# Editing a nanobody against the putative N-acetyltransferase YjaB

Target, YjaB: MPHQNQITSLVPSDYLQALELWESSVRATHSFLTEQEIQSLKPLVHSECLLKIPLFCMRDETGGVIGFIGVDIPKIEALFIDPAWRGKGIGRKLLEYAINELQAELVDVNEQNEQALSFYQHMGFEIAHRSEVDGFGKPYPLLHLKLPG

Starting nanobody (both chains numbered sequentially): QVKLEESGGGLVQAGGSLRLSCAASERLSSNSYTAWFRQAPGAEREFVAVISWADGKAYYADSVKGRFTISRDNAKVTVYLQMNNLKREDTAVYFCAVIVKNGGSFSFFFRFYWGQGTQVTVSS

In silico complex, binder last:
Amino acid sequence: MPHQNQITSLVPSDYLQALELWESSVRATHSFLTEQEIQSLKPLVHSECLLKIPLFCMRDETGGVIGFIGVDIPKIEALFIDPAWRGKGIGRKLLEYAINELQAELVDVNEQNEQALSFYQHMGFEIAHRSEVDGFGKPYPLLHLKLPG
Amino acid sequence: QVKLEESGGGLVQAGGSLRLSCAASERLSSNSYTAWFRQAPGAEREFVAVISWADGKAYYADSVKGRFTISRDNAKVTVYLQMNNLKREDTAVYFCAVIVKNGGSFSFFFRFYWGQGTQVTVSS
């Protein structure tokens, strides 16, 4: 109970744990990624997410990170939950913090990621725009979600 | 499909230098990165360095920081890896990869386009 109201900054001493949390979350939710691809993304997540984006987290009783959200206002850039804490409302609490305290309004979701799309729509985000292709013209549509204002 | 051509590998004595090149067959968008990875025999592929096409910022694995420099030439759509003060543990096949961030975020989806690799062998 005490930790559901204690969202704090994710700081450099947390980065190793946050990276491991990202890895576990992605392994659990992204079955299309090979293990080699996941391992190859770890340095990029460190260099381009953990080091660059303002991050906020929830912790368990031991102080261990159980979920984190990255927001570059007004856009949510990352949201990851430890699989062991799935279904306990951690994602909802982190997202509510981003919306209410950080004024987050926007998030992008790959159209094929139905779980993430469902989560954001349940939280009130709506599809504002659809991009049909990735940066190389491949058909990996992106949904640009926005909270109604 | 993007094709990547690595070059510049070879045999070098410890303490020496090599410069690897990775030329892309197509223009790259600002939401892409070019990275170098390496794989020694019997080992897993590991990250070496990455550069953003949006702003040119670079990041390095701790094992190469201070010795390797990644850079880009926008006109040639080419990324370079300058490797100085080479050590025996740097011996590996070096792969370049273009990584496209699908979705404009780190939420869930990246596409990888891999080169064929170039051998770097550091002798004593």
């Amino acid at each position: 109970m005490p930790h559901q109201n204690q969202i704090t900054s994710l700081v450099p001493s947390d980065y190793l744990q946050a990276l491991e949390l990202w890895e576990s979350s992605v392994r659990a939710t992204h079955s299309f990624l090979t293990e080699q691809e996941i391992q190859s993304l770890k340095p990029l997540v460190h260099s381009e997410c953990l080091l660059k984006i303002p991050l906020f987290c929830m912790r368990d009783e031991t102080g261990g990170v159980i979920g984190f959200i990255g927001v570059d206002i007004p856009k949510i850039e990352a949201l990851f939950i430890d699989p062991a804490w799935r279904g306990k409302g951690i994602g909802r609490k982190l997202l509510e913090y981003a919306i209410n305290e950080l004024q987050a309004e926007l998030v992008d979701v790959n159209e094929q990621n139905e779980q993430a799309l469902s989560f954001y729509q349940h939280m009130g985000f709506e599809i504002a725009h659809r991009s049909e292709v990735d940066g190389f013209g491949k058909p990996y549509p992106l949904l640009h979600l926005k909270l109604p204002g | 499909q993007v094709k990547l051509e690595e070059s510049g590998g070879g045999l070098v004595q410890a303490g020496g230098s090599l410069r690897l090149s990775c030329a892309a067959s197509e223009r790259l968008s600002s939401n892409s990165y070019t990275a170098w990875f390496r794989q020694a025999p019997g080992a897993e592929r590991e990250f070496v360095a990455v550069i953003s096409w949006a702003d040119g910022k670079a990041y390095y694995a701790d094992s190469v920081k201070g010795r390797f420099t990644i850079s880009r030439d926008n006109a040639k759509v080419t990324v370079y890896l300058q490797m100085n003060n080479l050590k025996r543990e740097d011996t590996a096949v070096y792969f370049c990869a273009v990584i496209v961030k699908n979705g404009g975020s780190f939420s869930f989806f990246f596409r990888f386009y891999w080169g064929q690799g170039t051998q770097v062998t550091v002798s004593s």

All structures and effects here are computed predictions of the binding interface, not measurements.

## Candidate 1: F109D

Swapping in F109D is predicted to make the nanobody a stronger binder. In CDR3, F109 rests against the target's F32 and N110; the aspartate trades those contacts for a backbone hydrogen bond to target Y140. The binder's N102 also reaches Y140, so the gain may come from the loop resettling rather than from the charge. This becomes the parent, the design that further edits build on.

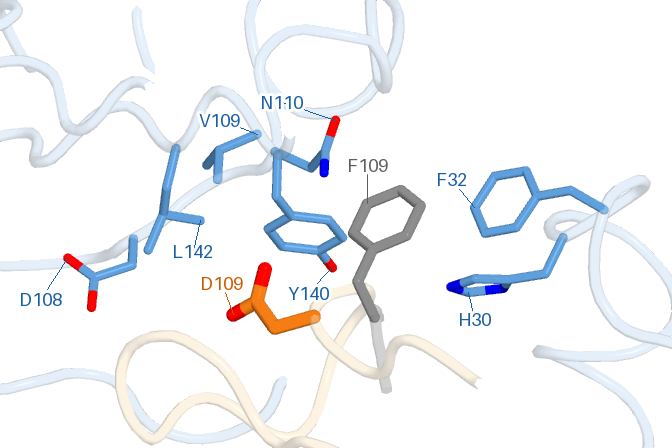
F109D near target F32, N110 and Y140, with the old side chain gray, the new one orange and target residues blue. In every panel, a dashed line is a polar contact in that particular model; only those that persist from model to model count as bonds in the text.

## Candidate 2: F112W

With F112W in place, the binder is predicted to fall far short of the parent. CDR3's F112 touches target L33, E37 and L41. Tryptophan reaches S40 but loses L33, and the binder's G103 and S105 lose hydrogen bonds to target K75 and E77. The larger ring probably disturbs how the loop sits, and the edit is dropped.

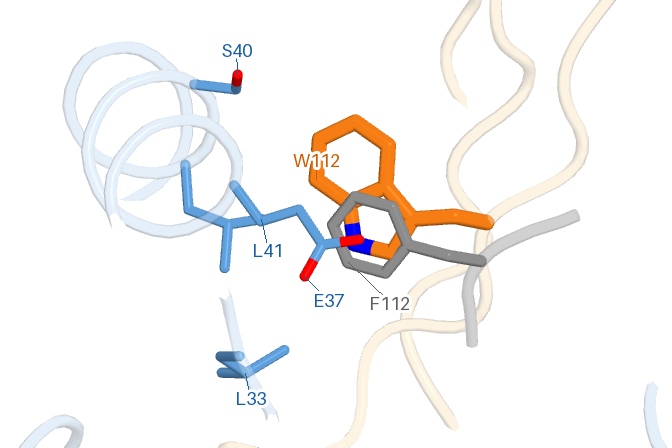
F112W beside target L33, E37, S40 and L41.

## Candidate 3: V50Y, D109F, Y113R

For V50Y, D109F and Y113R together, the computed verdict is favorable. In CDR2, tyrosine keeps valine's contact with target L44, and its longer, polar side chain adds hydrogen bonds to S47 and E48. The restored F109 meets target F32, N110 and Y140. In CDR3, R113 keeps target F136 but gives up tyrosine's contacts with D134 and K138. The whole binder also repositions, so no single edit can take the credit. All three go into the new parent.

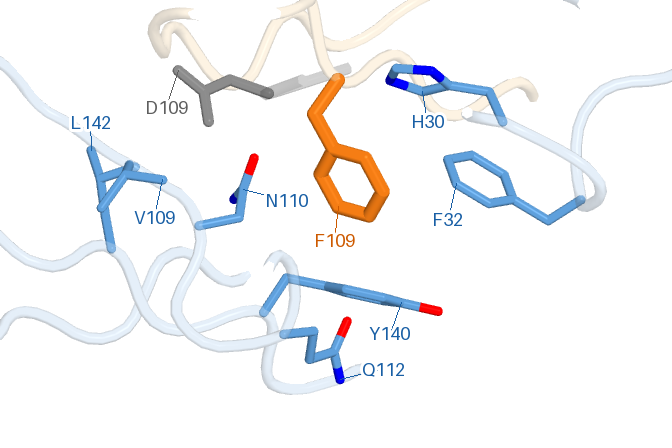
D109F among target F32, N110 and Y140.

## Candidate 4: Y33F

Applied to the parent, Y33F is predicted to be binding-neutral. This CDR1 ring still lies against target L44 and E48, losing only its hydrogen bond to E48. That suggests the hydroxyl adds little here. The parent keeps Y33.

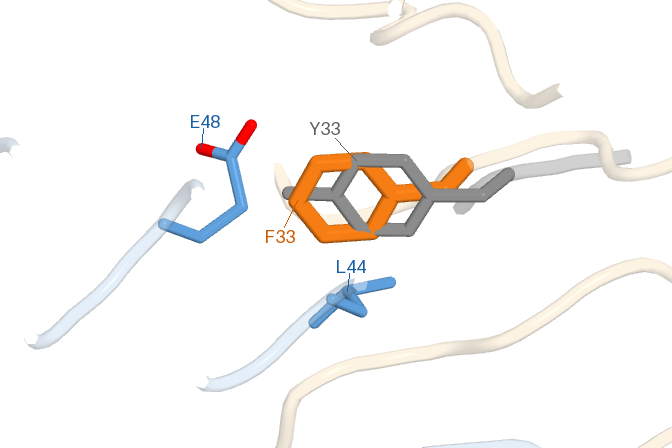
Y33F against target L44 and E48.

## Candidate 5: Y33K, I99V, F108L

Once Y33K, I99V and F108L are made, the binder is expected to grip more loosely than the parent. K33 forms a salt bridge with target E48 but leaves L44. In CDR3, V99 still touches target L44, and L108 still touches C49 and F80. The new charge pair may not repay the lost nonpolar bulk, though the edits can't be separated. None is kept.

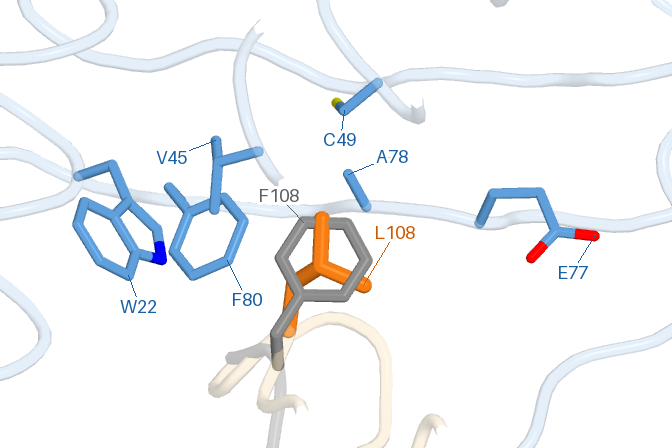
F108L near target C49 and F80.

## Candidate 6: R111Y, F112N, R113Y

Swapping in R111Y, F112N and R113Y should leave a weaker binder, by prediction. Y113 still meets target F136, but neither Y111 nor N112 finds a lasting partner. That forfeits R111's contacts with target F136 and Y140, and F112's with L33, E37, S40 and L41. Losing so much of CDR3's footing is the likely cost, and the parent stands.

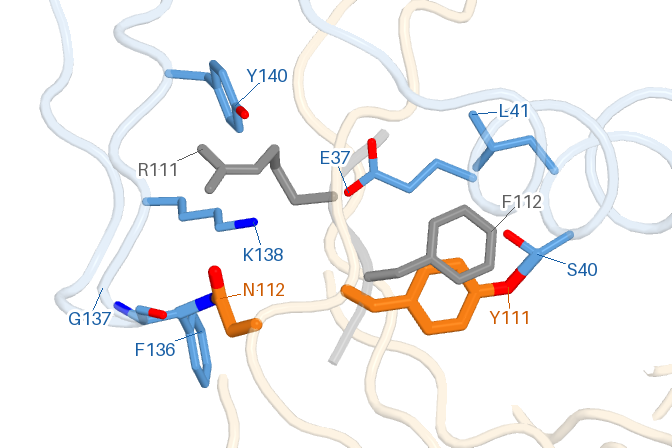
R111Y and F112N near target E37, L41, F136 and Y140.

## Candidate 7: V98T

With V98T in place, the modelled binder underperforms the parent. Both residues touch target F136 from the base of CDR3, while the binder's S105 and F106 lose target Y120. Threonine has valine's shape but replaces a methyl with a hydroxyl, plausibly a poorer neighbor for a nonpolar ring. V98 stays.

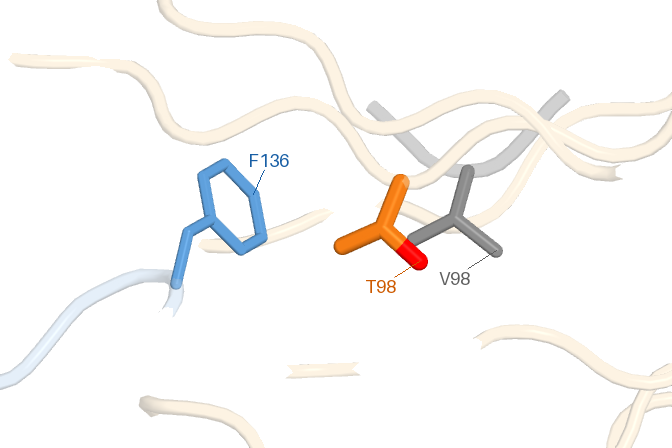
V98T next to target F136.

## Candidate 8: V100Y

Looking at V100Y, the predicted verdict is neutral. Valine in this CDR3 position touches target F136; tyrosine also reaches D134 and hydrogen-bonds to the G135 backbone. Meanwhile, the binder's S105, S107 and F108 each lose contacts, which may cancel the gain. The edit isn't carried forward.

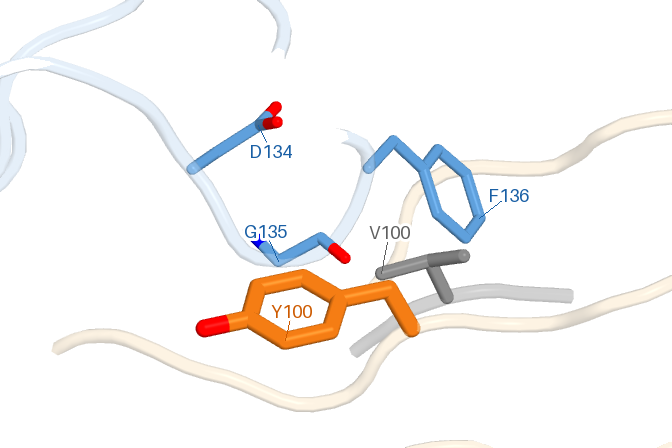
V100Y along target D134, G135 and F136.

## Candidate 9: D55Q, F106M, F109M

Applied together, D55Q, F106M and F109M disfavor binding in the prediction. CDR2's D55 only grazes target K52, and glutamine holds no contact. M106 keeps phenylalanine's neighbors, target L79, A116, F119 and Y120, but M109 leaves F32, N110 and Y140 for W22 and L33. Flexible methionines may anchor CDR3 less well than rings do, though no edit is isolated. The parent is unchanged.

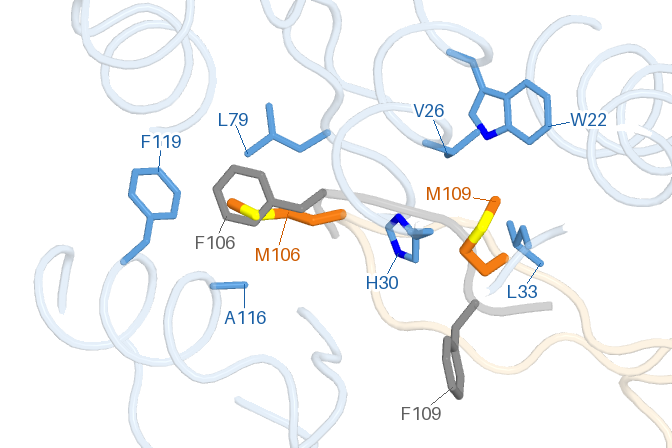
F106M and F109M among target W22, L33, L79, A116 and F119.

## Candidate 10: F109L, F112E, R113S

Once F109L, F112E and R113S are made, the predicted grip is looser than the parent's. L109 merely brushes target L33, E112 loses phenylalanine's patch around L41, and S113 lets go of F136. The binder also settles differently. Glutamate probably suits neither the leucines nor the acidic E37 of that target patch, but any of the three could contribute. All are discarded.

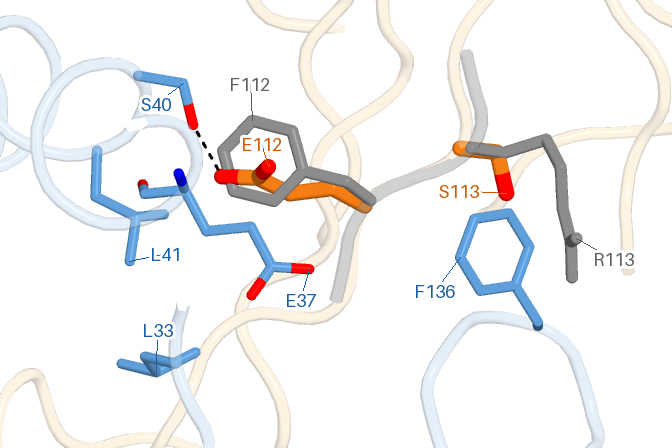
F112E and R113S near target L33, E37, L41 and F136.

## Candidate 11: F106Y

Swapping in F106Y gives a weaker binder in the model. Of phenylalanine's contacts with target L79, A116, F119 and Y120, tyrosine retains only A116. A hydroxyl likely fits poorly in this largely nonpolar pocket, so F106 remains.

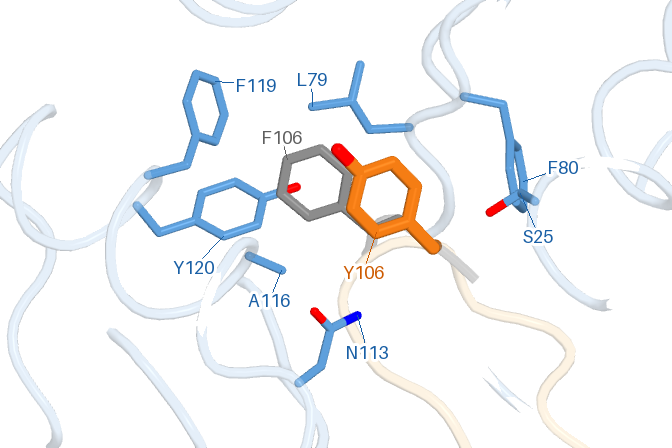
F106Y near target L79, A116, F119 and Y120.

## Candidate 12: R111K

With R111K in place, the binder is predicted to match the parent. Lysine preserves the contacts with target F136 and Y140 and adds a salt bridge to D134, while the binder's S105 loses target Y120. Either long, basic side chain seems to serve, and the parent keeps R111.

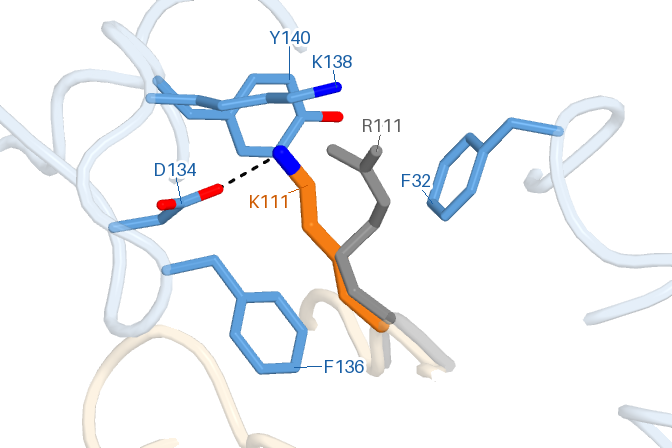
R111K beside target D134, F136 and Y140.

## Candidate 13: Y50V, V100A, F109D

For Y50V, V100A and F109D, the computed verdict is unfavorable. V50 keeps target L44 but can't hydrogen-bond to S47 and E48. A100 touches target G135 and F136, D109 retains only Y140, and the binder moves on the target. Since F109D alone helped in candidate 1, the lost tyrosine is a reasonable suspect, though unproven. The set is dropped.

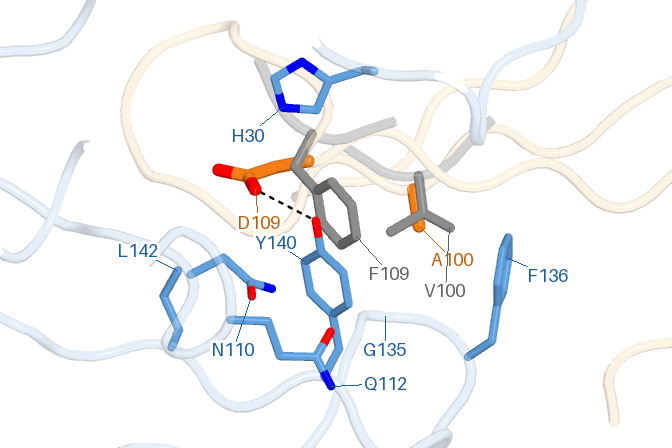
F109D and V100A near target N110, G135, F136 and Y140.

## Candidate 14: G103R

Applied to the parent, G103R is predicted to disfavor binding. This CDR3 glycine sits lightly against target D108, N110 and L142. Arginine makes a backbone hydrogen bond to target K75 but brings two positive charges close, and the binder's V98 loses target F136. Repulsion or reduced loop flexibility could explain the result. G103 stays.

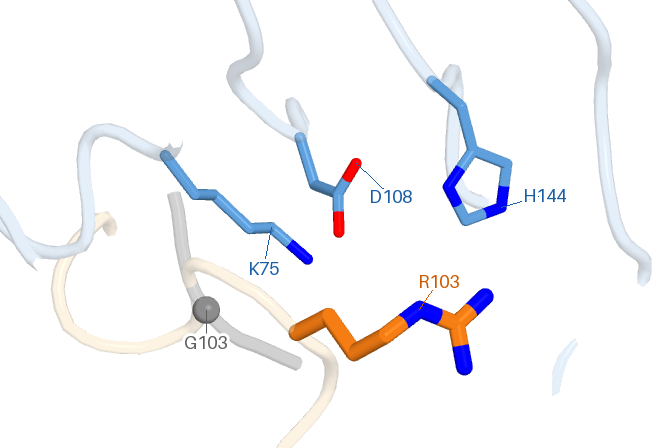
G103R near target K75 and D108, with the old binder laid onto the new pose.

## Candidate 15: N102L

Once N102L is made, the binder is expected to grip more tightly than the parent. CDR3's N102 touches target V133; leucine instead lies against Y140 and makes a backbone hydrogen bond to N110. The binder's F106 also moves from target L79 toward E48 and C49. A nonpolar side chain against the Y140 ring plausibly helps seat the loop. This becomes the parent.

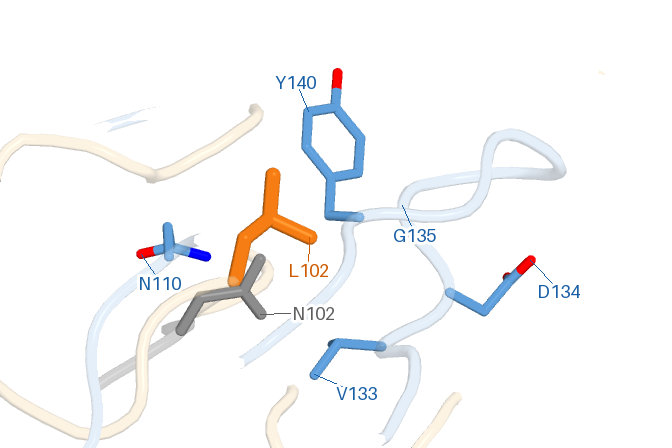
N102L near target N110, V133 and Y140.

## Candidate 16: V98P

Swapping in V98P is predicted to leave a much weaker binder. Proline still touches target F136, but the binder is displaced, and its R45 and L102 lose hydrogen bonds to target Q36 and N110. With a constrained backbone and no amide hydrogen, proline probably distorts the base of CDR3. The edit is dropped.

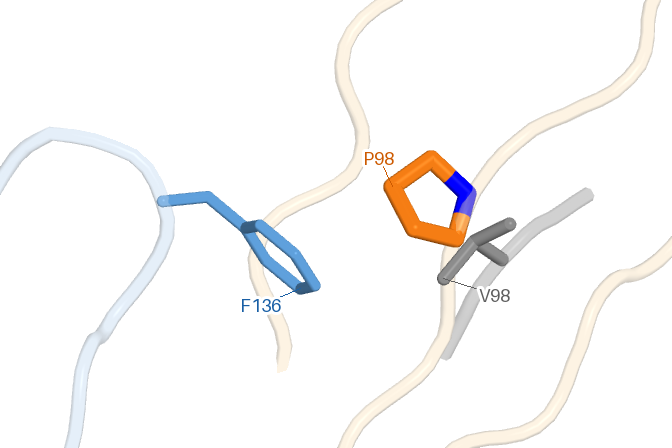
V98P beside target F136.

## Candidate 17: Y33F, G103N, R113G

With Y33F, G103N and R113G in place, the modelled binder falls far below the parent. F33 keeps target L44 and E48, N103 leans on L142, and G113 nearly loses F136. The binder's L102 also loses its hydrogen bond to target N110. Y33F was neutral in an earlier parent, so suspicion falls on the CDR3 edits, which both alter backbone flexibility. None is kept.

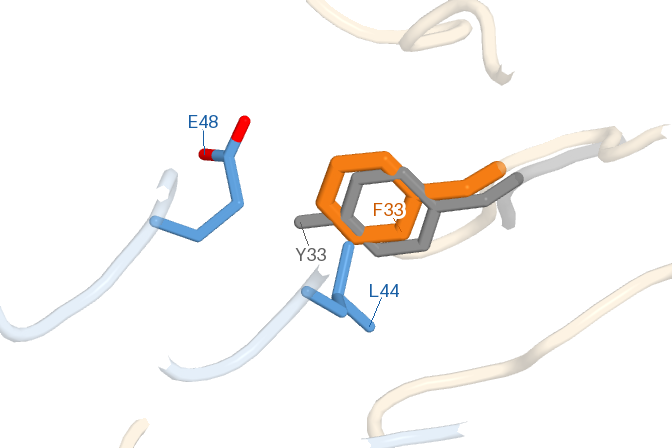
Y33F next to target L44 and E48.

## Candidate 18: F109V

Looking at F109V, the predicted verdict is unfavorable. Phenylalanine rests on target N110 and Y140, whereas valine only skims H30, F32 and N110. It seems to lose the ring's reach without gaining the Y140 contact that aspartate made. F109 is retained.

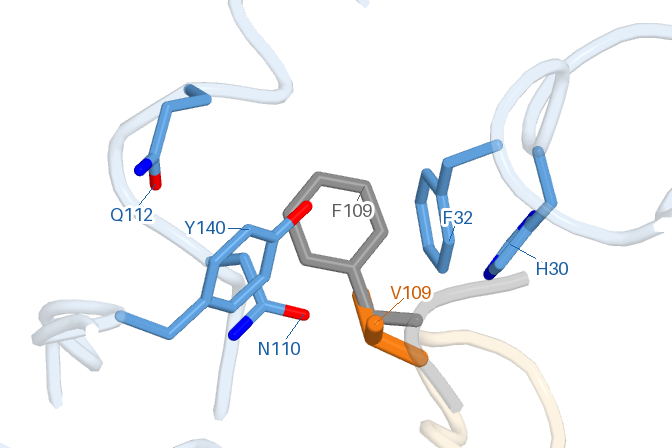
F109V near target H30, F32, N110 and Y140.

## What YjaB wants from a binder

The best design is candidate 15, carrying V50Y, N102L and Y113R. It is predicted to bind far better than the start, with a confidently modelled interface.

Final sequence: QVKLEESGGGLVQAGGSLRLSCAASERLSSNSYTAWFRQAPGAEREFVAYISWADGKAYYADSVKGRFTISRDNAKVTVYLQMNNLKREDTAVYFCAVIVKLGGSFSFFFRFRWGQGTQVTVSS

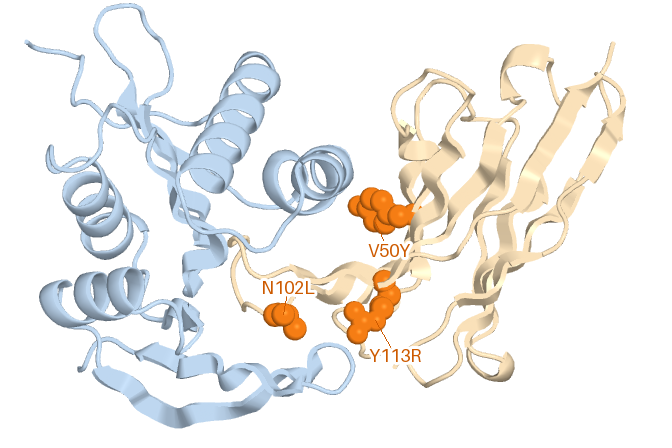
The final complex, with the target pale blue, the binder pale orange and side chains that differ from the start as orange spheres.

The predictions favor a largely nonpolar CDR3. Keep phenylalanine at binder position 106, finally seated against target C49, I53 and F80, and at 112, against L33 and L41. Binder F108 and F110 add nonpolar contacts but were never tested alone.

Target F136 is surrounded by binder V98, V100, R111 and R113. Position 98 favors valine, 100 tolerates tyrosine, and 111 takes either arginine or lysine. Target Y140 favors leucine at binder position 102 and seems to reward contact from 109, whether by phenylalanine or, in the starting context, aspartate.

Along the target's L44 to E48 stretch, the favored design has an aromatic ring at binder position 33 and a hydrogen-bonding tyrosine at 50, though the latter's benefit was never isolated.

The predictions argue against threonine or proline at binder position 98, arginine at 103, tyrosine at 106, valine at 109 and tryptophan at 112. They also give little reason to chase an extra salt bridge or hydrogen bond at the cost of contacts elsewhere in CDR3.